# Substitutions in a minibinder against a Paenibacillus DUF4214 domain-containing protein

The target is a DUF4214 domain-containing protein from Paenibacillus.

Target sequence (possibly a single domain): MNIAAKLHKIVLLEDREFISELYRSILDREVDEEGMKHHLRELGKGTPKHGIVIATLQADEALRLYAHSSLSGKAENGGSKVSGALRRIFDMKHEPFVHSLYRDLLCREPDQPAYAGYVDSLNRGKSKFSVFARFVSSSEFESLLALDKYAFARRALDQLILSFYK

Starting binder sequence: MSKRQKRIKEKIKKFLNFLEELEKKPGFDPEDYAMTEEEFQLLKEKTAEVIETNKNLEEVLENILNVLKVFGIEDVDDAEDYLKQ

Predicted structure:
Amino acid sequence: MNIAAKLHKIVLLEDREFISELYRSILDREVDEEGMKHHLRELGKGTPKHGIVIATLQADEALRLYAHSSLSGKAENGGSKVSGALRRIFDMKHEPFVHSLYRDLLCREPDQPAYAGYVDSLNRGKSKFSVFARFVSSSEFESLLALDKYAFARRALDQLILSFYK
Amino acid sequence: MSKRQKRIKEKIKKFLNFLEELEKKPGFDPEDYAMTEEEFQLLKEKTAEVIETNKNLEEVLENILNVLKVFGIEDVDDAEDYLKQ
């Protein structure tokens, strides 16, 4: 199951389970009492769950977890977790890294001009986390998490159906 | 037909078989896979048509693999294990 599908399942959980799983899967830890209270307050004010997911993926704690995991010298078995999948993606070279962002977050193949642009920016020294943040903050990614539980599946099916007519 | 194209065609045939066996499972509902009954039948029809015509085999297989990965199936060869669930 790709990252978009894992995140969509998390978004469907009820509030307390959602927050607990958000921390376990994205931040690889249990939520503390202050974090639980904070996010329950956000939900009570009408902040959508997909918005909390997107913000958490861009947090400084997520940066430290994904971009510096190799510096810790400890490879964690996170095969089913979002954090494990992202650590594997962040360990890739620039080209497969960008490819994986399209496939696992946006559920599609990249268009060549955008792909080349991201790879060139990484080669010039732009951080992987900065590129990742652009993907998760995009309206395309938000729409996949917000619209329905199978929006990412629908997108992949549409591409398959289109390929029959080429 | 090249050896590579023959292998691609065999994987597409396995996908068609997977769709046919999936449809036979008790409780099968195309809505669980984000499609209508009509779309599921179209998918079977067009997959069979591609096998017969050999048109666009590489792109069709690539898109098949993307669909399977959404459901946690890494390759068409692993689809039999999914059917056992």

All structures and outcomes are computed rather than measured, with each effect obtained by comparing predicted interfaces.

## The surface around target Leu160 and Phe164

The first candidate changes binder asparagine 63 to tyrosine and glycine 72 to phenylalanine. Asn63, in helix 3, rests against target Gln159 and Leu160 and hydrogen-bonds to Ser163 and the Gln159 backbone, while loop residue Gly72 has no stable contact. With both substitutions applied, predicted binding is roughly maintained relative to the template, meaning the best design so far.

The pose shifts, Tyr63 touches the same target residues without the hydrogen bonds, and Phe72 finds no lasting partner. Aromatic packing may offset the lost bonds. The starting design remains the template.

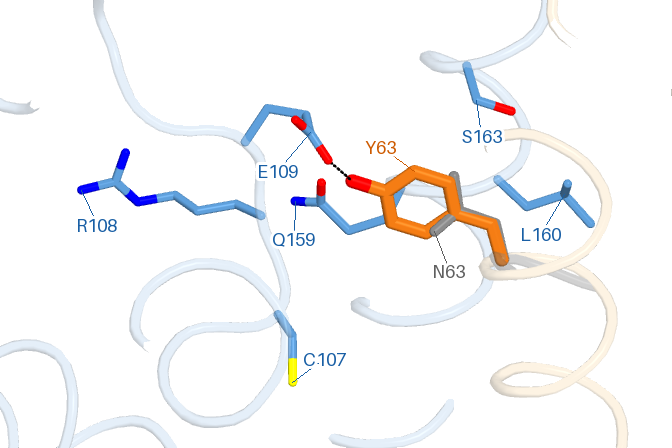
Binder asparagine 63 to tyrosine, with the old side chain in gray, the new one in orange and target residues, including Gln159, Leu160 and Ser163, in blue. In every panel, a dashed line is a polar contact in that particular model; only those that persist from model to model count as bonds in the text.

Binder valine 60 to histidine alters a helix 3 residue lying against target Ser163 and Phe164. With this substitution, the model suggests, the binder may well bind far less avidly. No reliable pose emerges, but a larger, more polar ring plausibly fits poorly where valine meets Phe164.

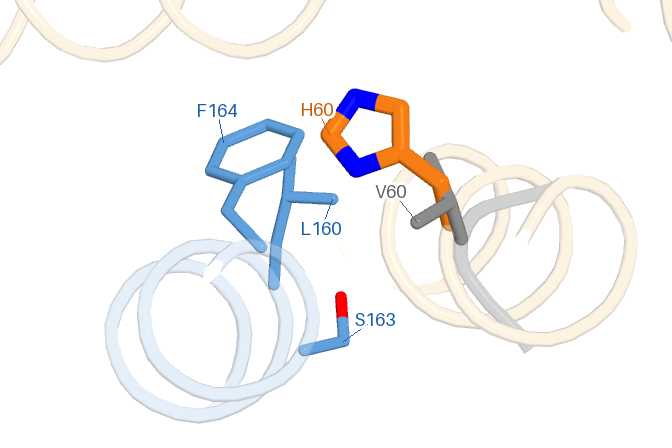
Binder valine 60 to histidine, superposed on the template pose near target Leu160, Ser163 and Phe164.

The next candidate combines binder lysine 46 to tryptophan with valine 60 to tryptophan. Lys46, in helix 2, lies along target Phe164 and Tyr165, and Val60 meets Ser163 and Phe164. On this prediction, the pair would make binding far weaker. The binder cannot be placed with confidence. Crowding around target Phe164 is a possible cause, consistent with the histidine result, although neither tryptophan is tested alone.

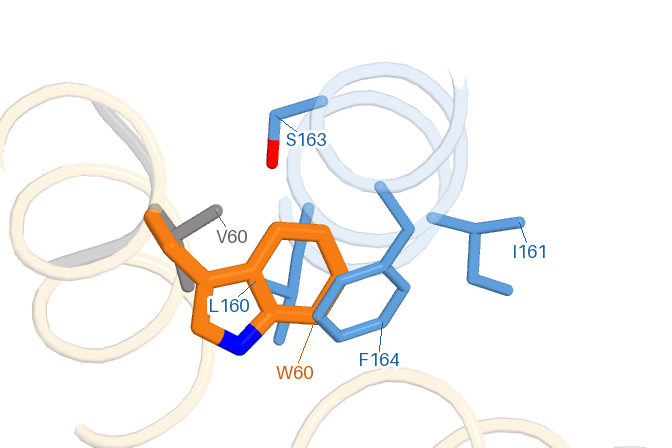
Binder valine 60 to tryptophan, superposed on the template pose near target Leu160, Ile161, Ser163 and Phe164.

Binder glutamate 39 to tyrosine is then paired with asparagine 63 to tyrosine. Glu39, in helix 2, forms a salt bridge with target Arg154, and Asn63 engages Gln159, Leu160 and Ser163. Set against this candidate, the template has a large predicted advantage. The new pose is uncertain. Since Tyr63 is tolerated in the first candidate, suspicion falls on the lost salt bridge, though its effect is not isolated.

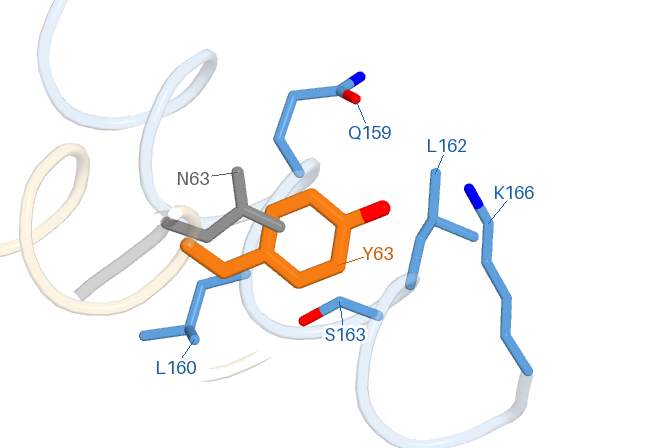
Binder asparagine 63 to tyrosine, superposed on the template pose near target Gln159, Leu160 and Ser163.

Binder isoleucine 64 to lysine replaces a helix 3 side chain that contacts target Leu160. The substitution is computed to be highly unfavorable for binding and yields no dependable pose. It probably trades hydrophobic packing for a charge that is costly to shield from water.

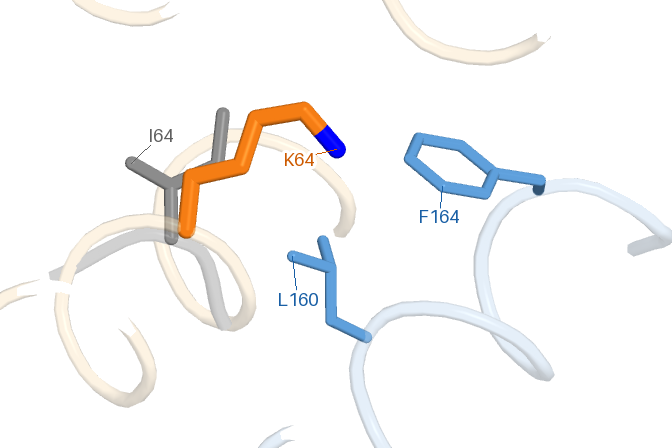
Binder isoleucine 64 to lysine, superposed on the template pose near target Leu160 and Phe164.

## Contacts with target Tyr150, Ala153 and Ser163

Another candidate changes binder glutamate 31 to alanine and phenylalanine 71 to leucine. Loop residue Glu31 only grazes target Tyr150, and Phe71, in helix 3, touches Ala153. As modelled, the pair has little consequence for binding. Neither new residue keeps a steady contact, suggesting that the original contacts contribute little in this template.

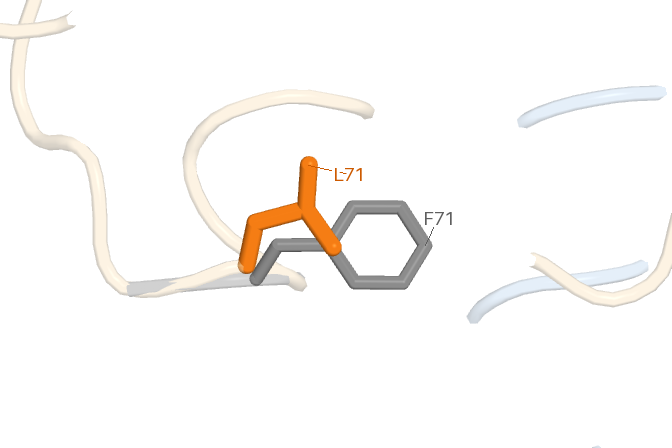
Binder phenylalanine 71 to leucine, with no target residue near enough to be shown.

Binder asparagine 56 to phenylalanine affects a loop residue that hydrogen-bonds to the backbone of target Ser163. With it applied, binding is expected to stay about the same. Phe56 leans on target Lys166 instead, perhaps exchanging one modest interaction for another. The starting design is still the template.

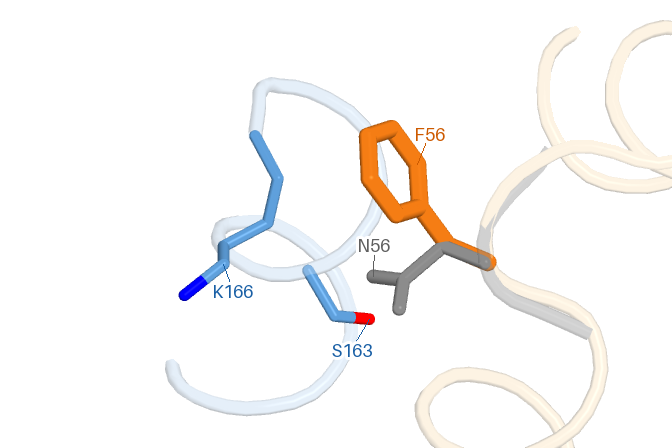
Binder asparagine 56 to phenylalanine beside target Ser163 and Lys166.

## The target's N-terminal segment and the surface around Ala153

Binder lysine 69 to alanine shortens a helix 3 residue that brushes target Met1 and Asn2. With this substitution, the binder is predicted to bind far more avidly. Ala69 settles against Asn2, while binder Phe71 loses contact with target Ala153. A small, uncharged, helix-favoring residue probably fits beside the target's N-terminus more easily than lysine does. This candidate becomes the template.

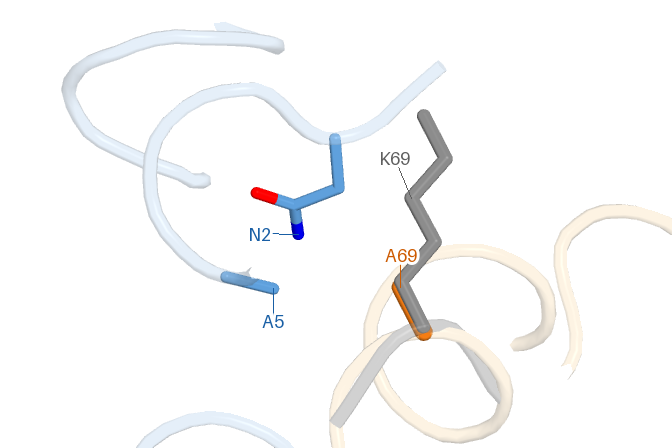
Binder lysine 69 to alanine beside target Asn2 and Ala5.

Next, binder lysine 46 to arginine accompanies valine 70 to alanine. Lys46 contacts target Phe164 and Tyr165, and Val70, in helix 3, contacts Phe152 and Ala153. On this prediction, the pair would make binding scarcely different. Arg46 stays against Phe164 and hydrogen-bonds to Tyr165, and Ala70 retains valine's partners. The preserved contacts may account for the tie, and neither substitution is adopted here.

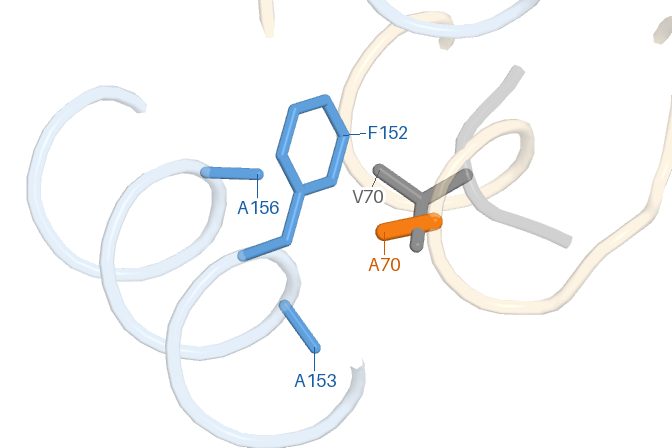
Binder valine 70 to alanine beside target Phe152, Ala153 and Ala156.

Binder lysine 46 to leucine is combined with glutamate 74 to leucine. Lys46 adjoins target Phe164 and Tyr165, while loop residue Glu74 forms a salt bridge with target Lys6 and touches Ser80. In predicted binding, the advantage goes to the template.

Leu46 keeps the aromatic neighbors, and Leu74 moves against target Lys149, Tyr150 and Ala153. The added packing may not repay the lost salt bridge, but either substitution could be responsible.

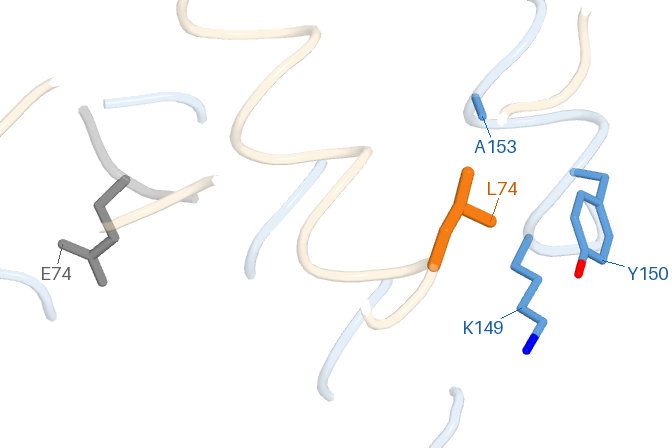
Binder glutamate 74 to leucine beside target Lys149, Tyr150 and Ala153.

The following candidate changes binder valine 70 to alanine and glycine 72 to glutamine. Val70 sits against target Phe152 and Ala153, and Gly72 just reaches Lys9. The combination is predicted to be favorable for binding and becomes the template.

Ala70 keeps the Ala153 contact, and Gln72 lies along target Lys9 and hydrogen-bonds to its backbone. Binder Glu62 gains hydrogen bonds to the backbone of target Met1 and Asn2, although binder Glu74 loses its bridge to Lys6 and Asn66 its bond to Asn2. The earlier tie involving Ala70 hints that Gln72 matters more, but the two may act together.

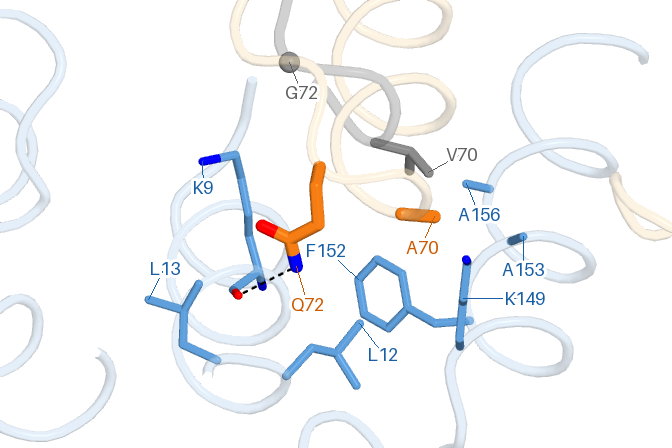
Binder valine 70 to alanine and glycine 72 to glutamine near target Lys9, Leu12, Phe152 and Ala153.

Binder alanine 69 to aspartate alters a residue that now touches target Met1. By the model's account, this is a large loss for binding. Asp69 contacts target Ala5 and forms a salt bridge with Lys6, but binder Glu62 loses its hold on Met1 and Asn2. Since lysine and aspartate both fare worse than alanine, the position seems to need a small, neutral residue more than a complementary charge.

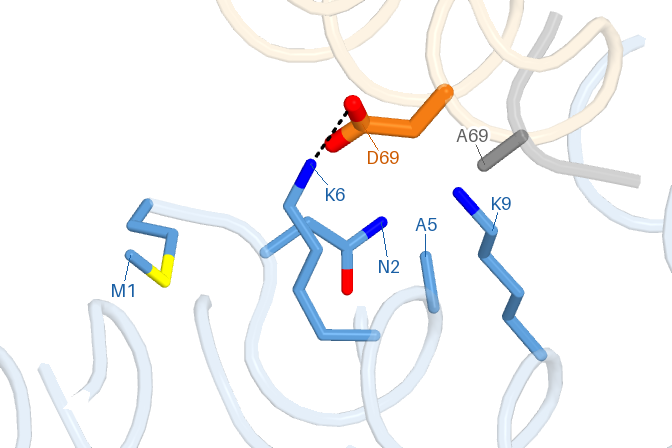
Binder alanine 69 to aspartate among target Met1, Asn2, Ala5, Lys6 and Lys9.

## Contacts with target Leu157, Leu160 and Asn2

Binder valine 67 to tyrosine comes with glutamate 74 to aspartate. Val67, in helix 3, meets target Ala156, Leu157 and Leu160, and Glu74 now forms a salt bridge with Lys9. With both applied, predicted binding is enhanced, and the candidate becomes the template.

Tyr67 covers target Ala153 and Leu157, and Asp74 preserves the salt bridge. Binder Gln72 adds a hydrogen bond to Lys9. The ring may suit the room beside the small Ala153, and the shorter acid may help position Lys9, but their contributions cannot be separated.

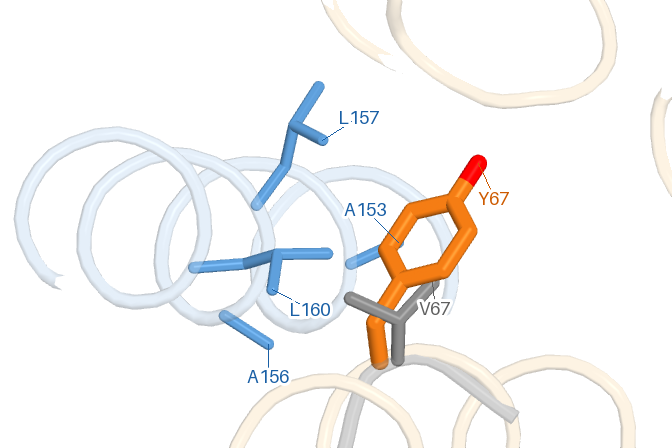
Binder valine 67 to tyrosine beside target Ala153, Ala156, Leu157 and Leu160.

Binder leucine 43 to lysine is paired with alanine 70 to leucine. Leu43, in helix 2, nestles against target Leu160 and Phe164, and Ala70 touches Ala153. With this pair, the modelled binder may well bind less avidly than the template.

Lys43 leaves Phe164 and lies among target Leu157, Leu160 and Ile161. Leu70 reaches target His8, Phe152 and Ala153, while binder Phe71 loses its contact with Ala153. A charge in hydrophobic surroundings, crowding at position 70, or both could explain the decline.

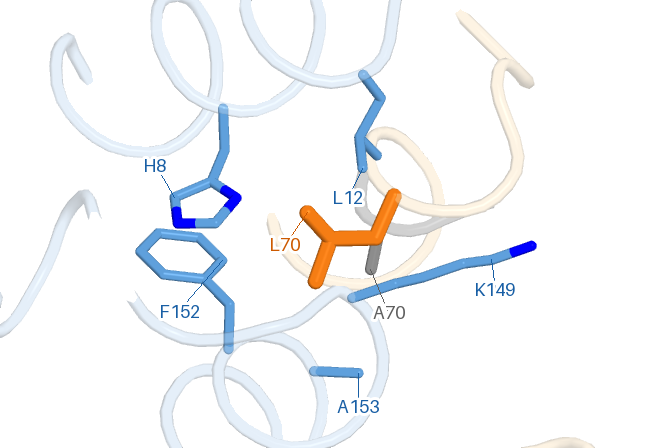
Binder alanine 70 to leucine near target His8, Phe152 and Ala153.

Binder asparagine 66 to glutamine lengthens a helix 3 residue that contacts target Asn2 and Ala5 and hydrogen-bonds to the Asn2 backbone. On this prediction, the substitution would make binding weaker. Gln66 still hydrogen-bonds to Asn2, but the backbone bond and the Ala5 contact disappear, as does a bond from binder Gln72 to target Lys9. The extra methylene probably spoils a close geometric fit.

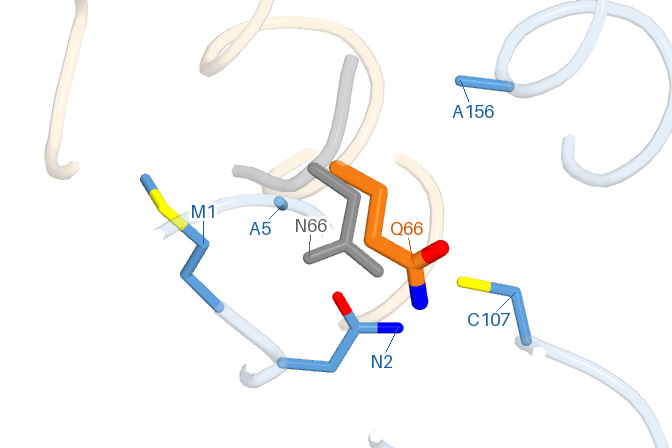
Binder asparagine 66 to glutamine near target Met1, Asn2 and Ala5.

## The interface as a whole

The best design carries lysine 69 to alanine, valine 70 to alanine, glycine 72 to glutamine, valine 67 to tyrosine and glutamate 74 to aspartate. Its interface is modelled with confidence, and it is predicted to bind far better than the starting design.

Final binder sequence: MSKRQKRIKEKIKKFLNFLEELEKKPGFDPEDYAMTEEEFQLLKEKTAEVIETNKNLEEVLENILNYLAAFQIDDVDDAEDYLKQ

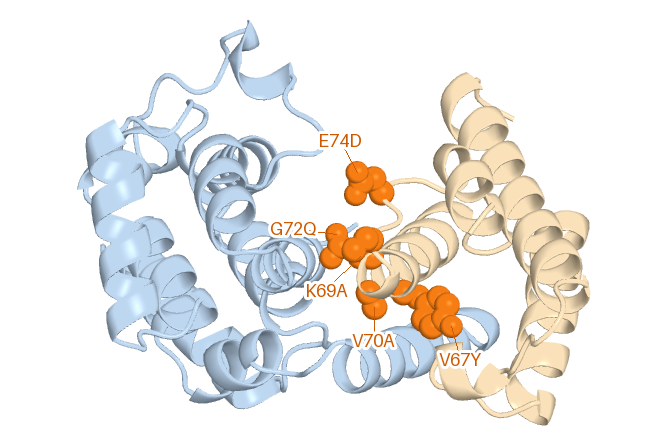
The final complex, with the target in pale blue, the binder in pale orange and side chains that differ from the start as orange spheres.

The predictions favor a binder that covers target Leu160 and Phe164 with aliphatic side chains, here Leu43, Val50, Val60 and Ile64, and keeps Glu39 opposite target Arg154. Toward the target's N-terminal segment, they favor a small, neutral residue at binder position 69 and backbone hydrogen bonds from Glu62 and Asn66. Around target Lys9, Ala153 and Leu157, they support binder Ala70 with Gln72, and Tyr67 with Asp74, each as a pair.

They disfavor bulky rings at binder position 60, lysine at 64, either charge at 69 and a longer amide at 66. On the less direct evidence of paired substitutions, they also discourage tyrosine at 39, lysine at 43 with leucine at 70, and leucines at both 46 and 74. A new salt bridge or added packing is not necessarily a predicted gain when it displaces existing polar contacts.